# Mutational analysis of a nanobody against a GRAM domain-containing protein

A helical tyrosine stands beside a stretch of largely hydrophobic strands in the target, a GRAM domain-containing protein from teleost fish. Together they form the site for a 121-residue nanobody. All structures here are predicted, and every verdict on binding is computed from them rather than measured.

Target sequence: MALNRNHSQNGGVLINNGESVLRECKNVELSFTDFTSKTDLLKGTKKGSVYLTPYRMLFVSTNARDGLGSFMFPYYLMN

Starting nanobody: QVQLVESGGRLVQTGGSLRLSCAASGDTSSIALQGWFRQAPGKEREFVAAILSSGGIRYYADSVAGRFTISRDNAKNTVALQMNSLKPEDTAIYYCAAVPKGIKDPDDLYWGQGTQVTVSS

A model of the two together, with the target as the first chain:
Amino acid sequence: MALNRNHSQNGGVLINNGESVLRECKNVELSFTDFTSKTDLLKGTKKGSVYLTPYRMLFVSTNARDGLGSFMFPYYLMN
Amino acid sequence: QVQLVESGGRLVQTGGSLRLSCAASGDTSSIALQGWFRQAPGKEREFVAAILSSGGIRYYADSVAGRFTISRDNAKNTVALQMNSLKPEDTAIYYCAAVPKGIKDPDDLYWGQGTQVTVSS
Repeated sequence: MALNRNHSQNGGVLINNGESVLRECKNVELSFTDFTSKTDLLKGTKKGSVYLTPYRMLFVSTNARDGLGSFMFPYYLMN
Repeated sequence: QVQLVESGGRLVQTGGSLRLSCAASGDTSSIALQGWFRQAPGKEREFVAAILSSGGIRYYADSVAGRFTISRDNAKNTVALQMNSLKPEDTAIYYCAAVPKGIKDPDDLYWGQGTQVTVSS
């Protein structure tokens, strides 16, 4: 997983060249449980958009004041 | 292949609660993300909630956040949607969905057949 590596200053998603977005869901709240001991960036509820690609799930925050601008979780790490 | 079967939809009163369940069978280890969508008459299918198969990360549409809770029971291969403080605008067919690992086409999501939820005023 990666924090804050997949968003532009304009709030767009940043993905690899040739990577397609298979589904976008806007107006989504993201929350983390079981991760609260890792960092303050994951605490609380985040608002933004979710993007599904062939390789990973991406979240891009719509709130510029969130410390978490983007979140990426590759499918091969999901169990 | 994965099969998804929803249950629990029924008629409830405004302010009531309802729990939907989605049983997954087949190659469930290939699933990255499970969730719920809904479709009201005359509207497009809209996202409701999702949970990563590893647990701990949950997503909700703004319209249901704080009222609905998604959960996963790994032992039973089921995903549940607890729906509280129901409103007439929550009336819809609720579909369970799953995103397979390595999906290449947006049409390759797994979908259940749907369960009707009706919230009366």

Numbering runs sequentially along each chain. Binder Gly56, Arg58, Tyr60 and Asp62 pair backbone to backbone with target Thr33, Ser31, Glu29 and Asn27, while CDR1 meets the target's tyrosine, Tyr75, and CDR3 reaches its Leu22. Each variant derives from the best design so far, the incumbent.

## L52R, R58K and Y59Q

In CDR2, Leu52 contacts target Met57 and Met78, Arg58 hydrogen-bonds to target Ser31 and Thr33, and Tyr59 covers target Val28, Leu30, Val50 and Met57. The variant looks like a worse binder than the incumbent in prediction. No reliable pose emerges, perhaps because polar side chains now face hydrophobic surface.

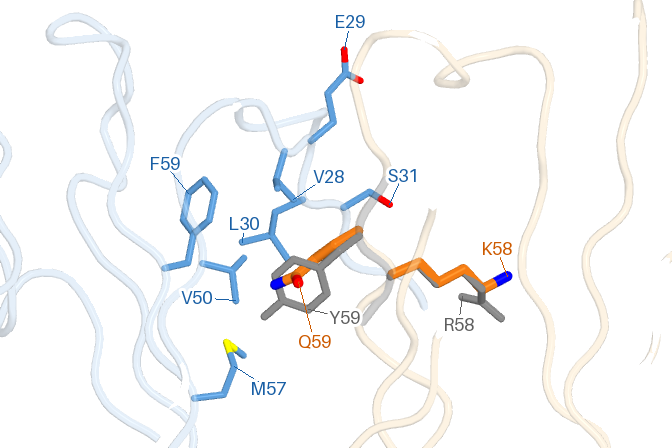
Y59Q and R58K, overlaid on the earlier pose near target Val28, Leu30 and Ser31, with old side chains gray, new ones orange and target residues blue. In every panel, a dashed line is a polar contact in that particular model; some don't hold up in repeat predictions, and the text doesn't count them.

## L33I, S53D and Y59R

CDR1 Leu33 rests on target Leu52, CDR2 Ser53 grazes target Asn79, and binder Tyr59 covers the hydrophobic strands. So mutated, the nanobody is expected to bind less strongly. Its placement becomes uncertain; burying arginine's charge is one possible cause.

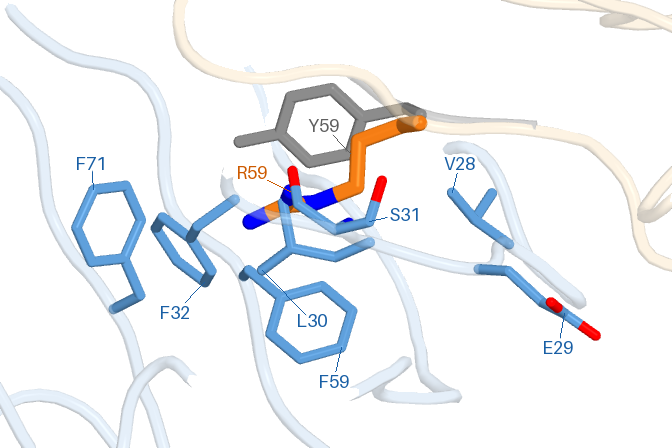
Y59R, overlaid on the earlier pose near target Val28 and Leu30.

## I57T, R58W and D105M

Binder Ile57 nestles among target Phe32, Phe35, Phe71 and Phe73, neighbouring Arg58 pairs with target Ser31, and CDR3 Asp105 brushes target Leu22. Under these mutations, predicted binding is worse. No dependable pose results. Threonine may be too small and polar for the aromatic cluster, though its effect is not isolated.

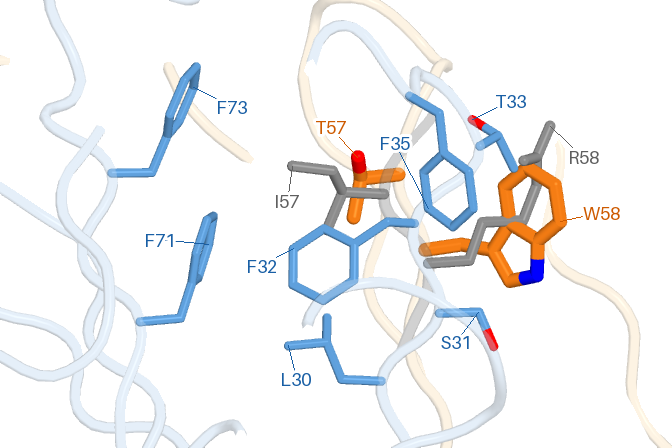
I57T and R58W beside target Ser31, Phe32, Phe35 and Phe71.

## R58S and D107G

Binder Arg58 bonds to target Ser31 and Thr33, whereas CDR3 Asp107 has no stable contact. In predicted binding, the pair makes the nanobody far superior to the incumbent, and both mutations are kept.

Binder Ser58 retains the backbone pairing, and Ile57 gains target Leu30. New backbone bonds join binder Gly56 and Gly102 to target Asp34 and Pro54. A smaller side chain or a more flexible CDR3 may let the loops settle.

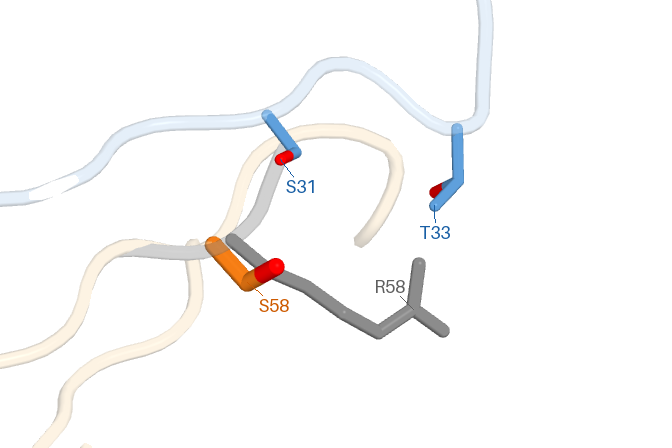
R58S beside target Ser31 and Thr33.

## S54N

CDR2 Ser54 lightly touches target Phe73, Met78 and Asn79. The modelled variant looks like neither a better nor a worse binder than the incumbent. Asparagine only skims target Phe35 and Phe73, which suggests a peripheral position, although nearby binder glycines gain bonds to target Thr33.

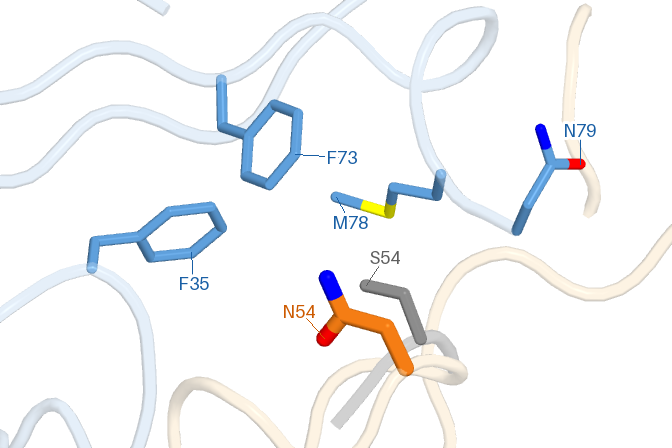
S54N near target Phe35, Phe73 and Met78.

## A32T, S58Y and Y59K

Binder Ala32 meets target Tyr75, binder Ser58 pairs with target Ser31, and Tyr59 next to it covers the strands. With these mutations, the nanobody is predicted to bind far less strongly. It finds no convincing pose, plausibly because lysine brings charge onto nonpolar surface, though the other mutations may contribute.

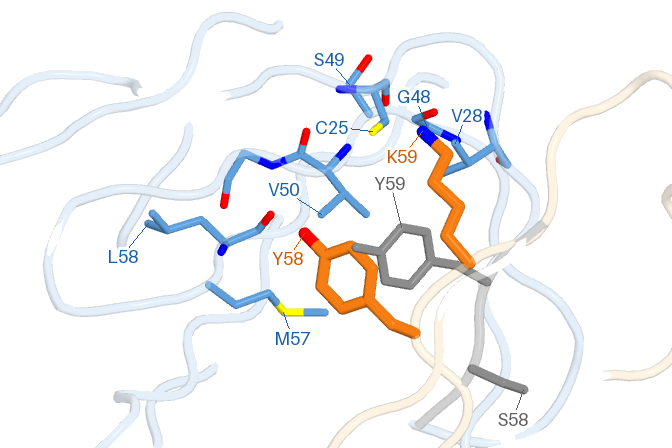
Y59K and S58Y, overlaid on the earlier pose near target Val28, Val50 and Met57.

## S54G and Y59D

Binder Ser54 lies at the rim, and Tyr59 on the patch around target Leu30. Under this pair, computed binding is far worse. The pose is unresolved; the cost of stripping water from aspartate is a likely factor.

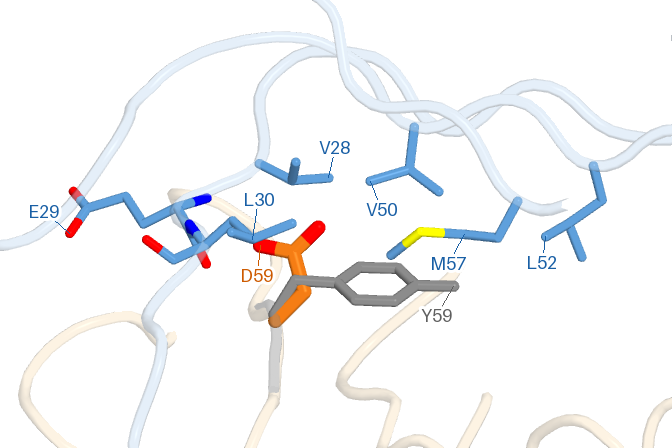
Y59D, overlaid on the earlier pose near target Val28, Leu30 and Val50.

## K101E

CDR3 Lys101 lies against target Tyr75 and Met78, hydrogen-bonding to the latter's backbone. K101E presumably makes the binder inferior to the incumbent in modelled binding. Glutamate keeps only the tyrosine contact, probably because it is shorter and cannot donate that bond.

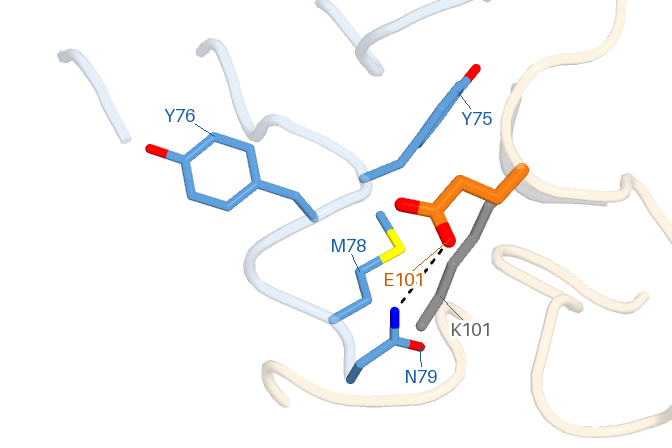
K101E beside target Tyr75 and Met78.

## S53H and I57M

Binder Ser53 grazes target Met78 and Asn79, while binder Ile57 contacts target Leu30, Phe32, Phe35 and Phe71. In prediction, the variant looks neither better nor worse than the incumbent. Histidine stays marginal, and methionine exchanges target Phe35 and Phe71 for target Met57, suggesting that another hydrophobic chain can serve here.

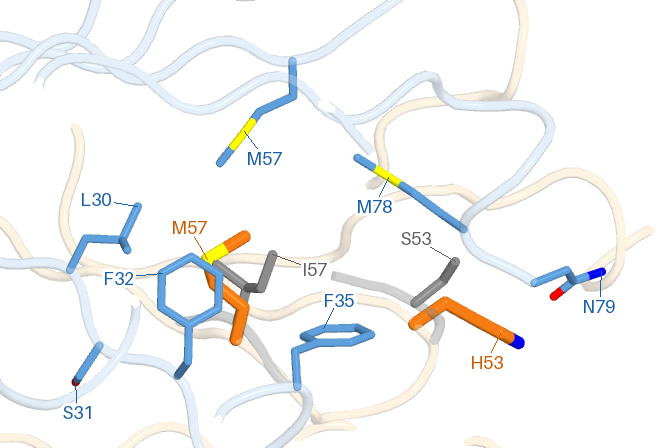
I57M and S53H near target Leu30, Phe32, Met57 and Asn79.

## Y59R

Binder Tyr59, spanning target Val28, Leu30, Val50 and Met57, now changes alone. Given this mutation, the nanobody is expected to bind far less strongly. One substitution suffices to lose a credible pose, implying that a charged chain cannot replace the ring on this patch.

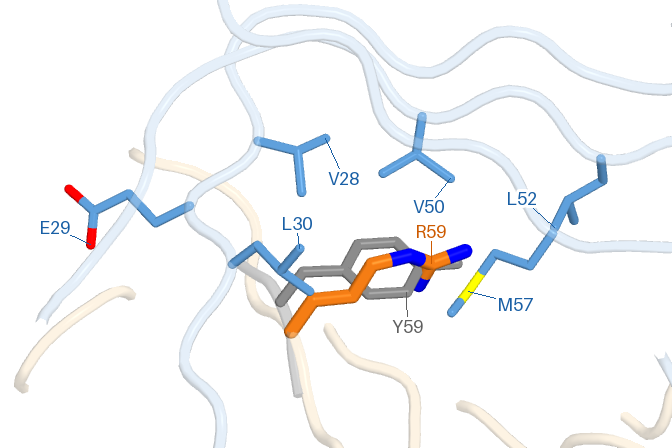
Y59R near target Val28, Leu30, Val50 and Met57.

## I103P

CDR3 Ile103 leans on target Leu22. Under I103P, predicted binding is better, and the variant becomes the incumbent. Proline adds target Pro54 and Tyr75, and binder Leu109 reaches target Arg23, although binder Gly102 loses its backbone bond. The ring may hold the loop in a better-fitting turn.

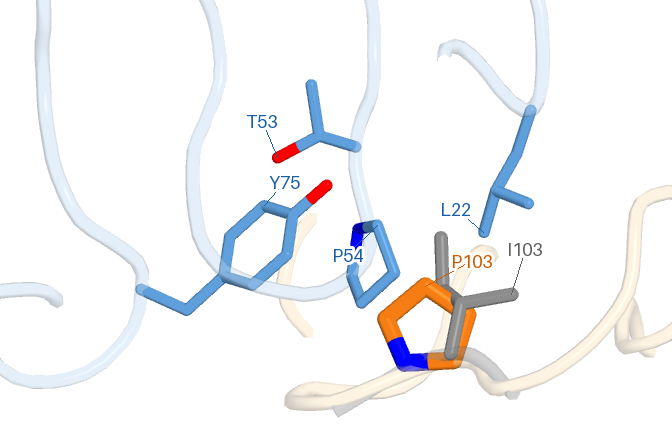
I103P among target Leu22, Pro54 and Tyr75.

## S58V and G102H

Binder Ser58 pairs with target Ser31, and CDR3 Gly102 skims target Pro54 and Tyr75. In computed binding, the mutations leave the nanobody inferior to the incumbent. Valine preserves the pairing, but histidine finds no lasting contact and binder Pro103 leaves target Leu22. Added bulk may displace CDR3.

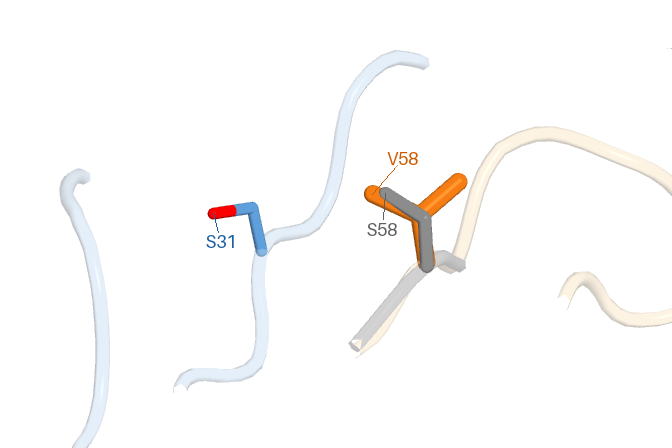
S58V beside target Ser31.

## I57F, P103A and P106W

Binder Ile57 occupies the aromatic cluster; in CDR3, Pro103 touches target Leu22, Pro54 and Tyr75, and Pro106 shares that leucine. The modelled variant looks like a worse binder than the incumbent. Phenylalanine stays in the cluster, alanine makes only faint contact, and tryptophan moves to target Arg23. Losing both prolines may loosen the loop.

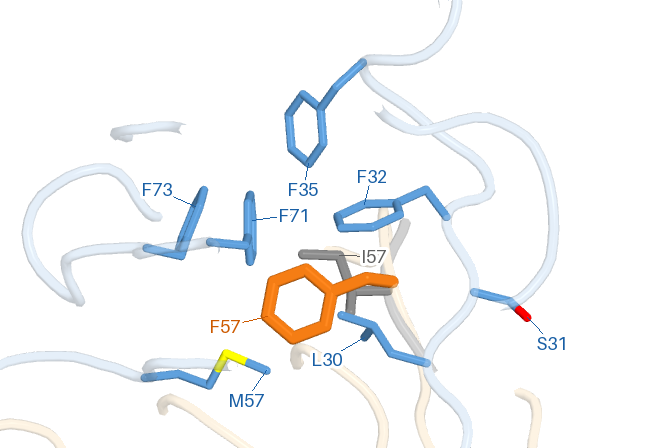
I57F among target Phe32, Phe71 and Phe73.

## V99Y, D105Y and L109E

CDR3 Val99 and Leu109 contact target Leu52 and Arg23 respectively, while binder Asp105 brushes target Leu22. So mutated, the nanobody is predicted to bind about as strongly, and the incumbent stays. Both tyrosines merely repeat the old contacts. Glutamate forms a salt bridge with target Arg23, perhaps only compensating for the lost packing.

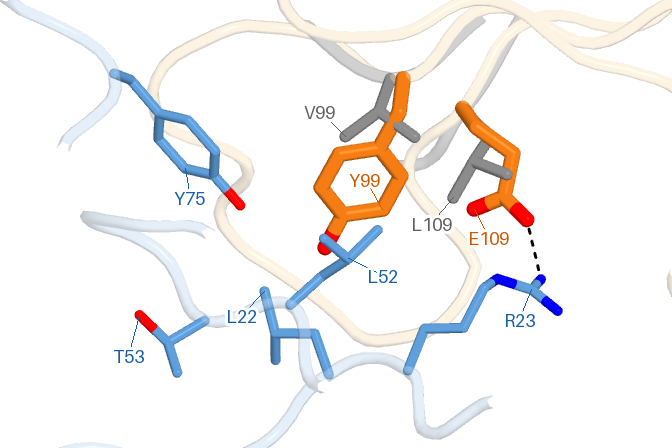
V99Y and L109E near target Arg23 and Leu52.

## L33V, V99Y and D108Y

Binder Leu33 and Val99 both touch target Leu52, while CDR3 Asp108 has no regular partner. Under these mutations, predicted binding is better, and all three are carried forward.

Binder Val33 keeps its contact and Tyr108 remains unengaged. Binder Tyr99 now spans target Arg23, Leu52 and Tyr75 and bonds to the backbone of target Thr53. Binder Gly102 and Gly107 gain backbone bonds to target Pro54 and Leu22. Since the previous variant also carries V99Y without benefit, the tyrosine's fit probably depends on its neighbours, perhaps on room left by the smaller valine.

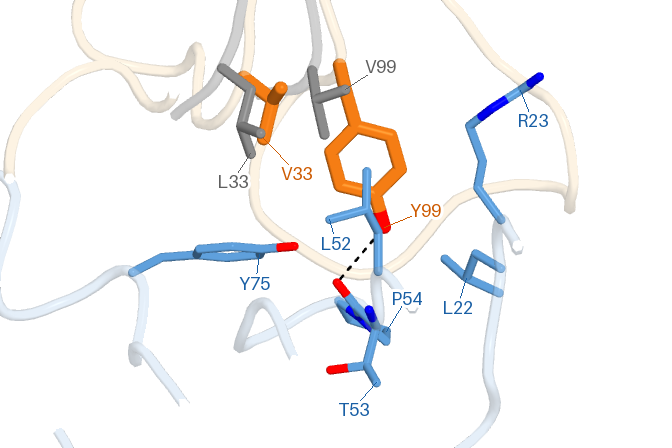
V99Y and L33V near target Arg23, Leu52, Thr53 and Tyr75.

## G55E and Y99S

CDR2 Gly55 makes no consistent contact, whereas binder Tyr99 bridges target Arg23, Leu52 and Tyr75. In terms of expected binding, the pair makes the nanobody far inferior to the incumbent. No trustworthy pose remains. Removing the ring plausibly leaves a gap, though replacing glycine could also strain CDR2.

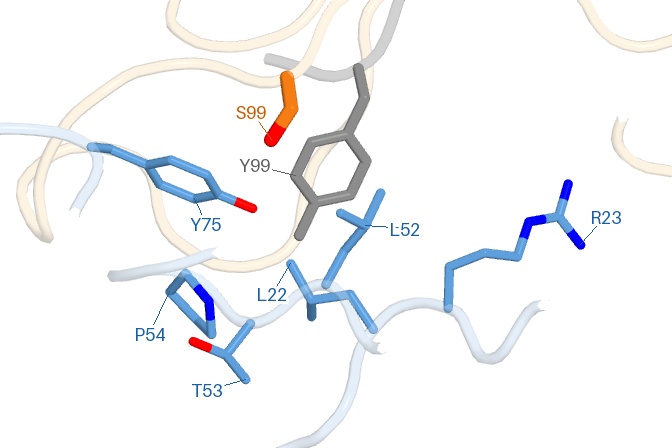
Y99S near target Arg23, Leu52 and Tyr75.

## G56R and K104I

CDR2 Gly56 pairs with target Thr33, and CDR3 Lys104 rests on target Leu22. The variant looks like a worse binder in prediction. Arginine keeps the pairing and adds target Phe35, but isoleucine disengages. That loss, or reduced backbone freedom in CDR2, may outweigh the gain.

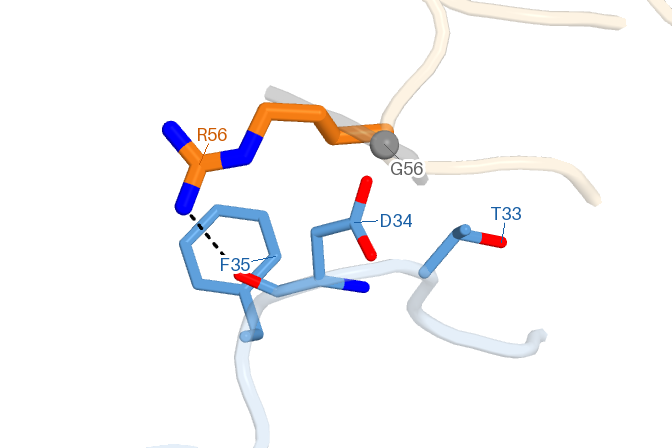
G56R beside target Thr33, Asp34 and Phe35.

## The resulting design and the target's preferences

The best design carries L33V, R58S, V99Y, I103P, D107G and D108Y, and is predicted to bind far better than the starting nanobody.

Final sequence: QVQLVESGGRLVQTGGSLRLSCAASGDTSSIAVQGWFRQAPGKEREFVAAILSSGGISYYADSVAGRFTISRDNAKNTVALQMNSLKPEDTAIYYCAAYPKGPKDPGYLYWGQGTQVTVSS

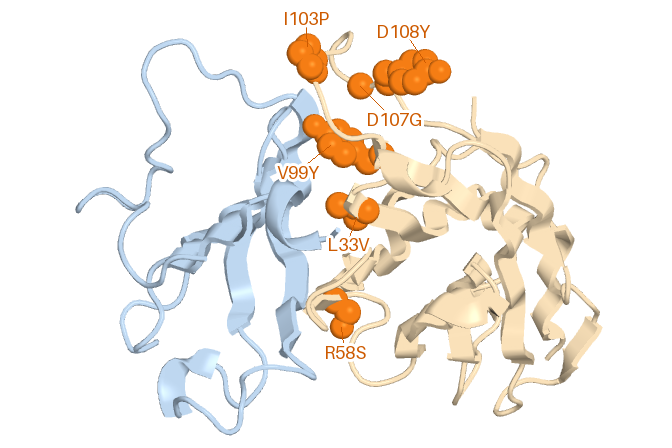
The final complex, with the target pale blue, the binder pale orange and mutated side chains as orange spheres.

The predictions favor backbone pairing from binder positions 56, 58 and 60 to target Thr33, Ser31 and Glu29, supported by hydrophobic side chains. These are leucine at binder position 52, isoleucine or methionine at 57 among the target's phenylalanines, and tyrosine at 59 over target Val28, Leu30 and Val50.

In CDR3 they favor Pro103, Lys101 rather than glutamate near target Tyr75, and Tyr99 over target Leu52 when accompanied by binder Val33 and Tyr108. Small residues at binder positions 56, 58, 102 and 107 also appear preferred, although that evidence comes from combined mutations. The clearest thing to avoid is a charged or strongly polar replacement for binder Tyr59, followed, less certainly, by small polar residues at 57 or 99.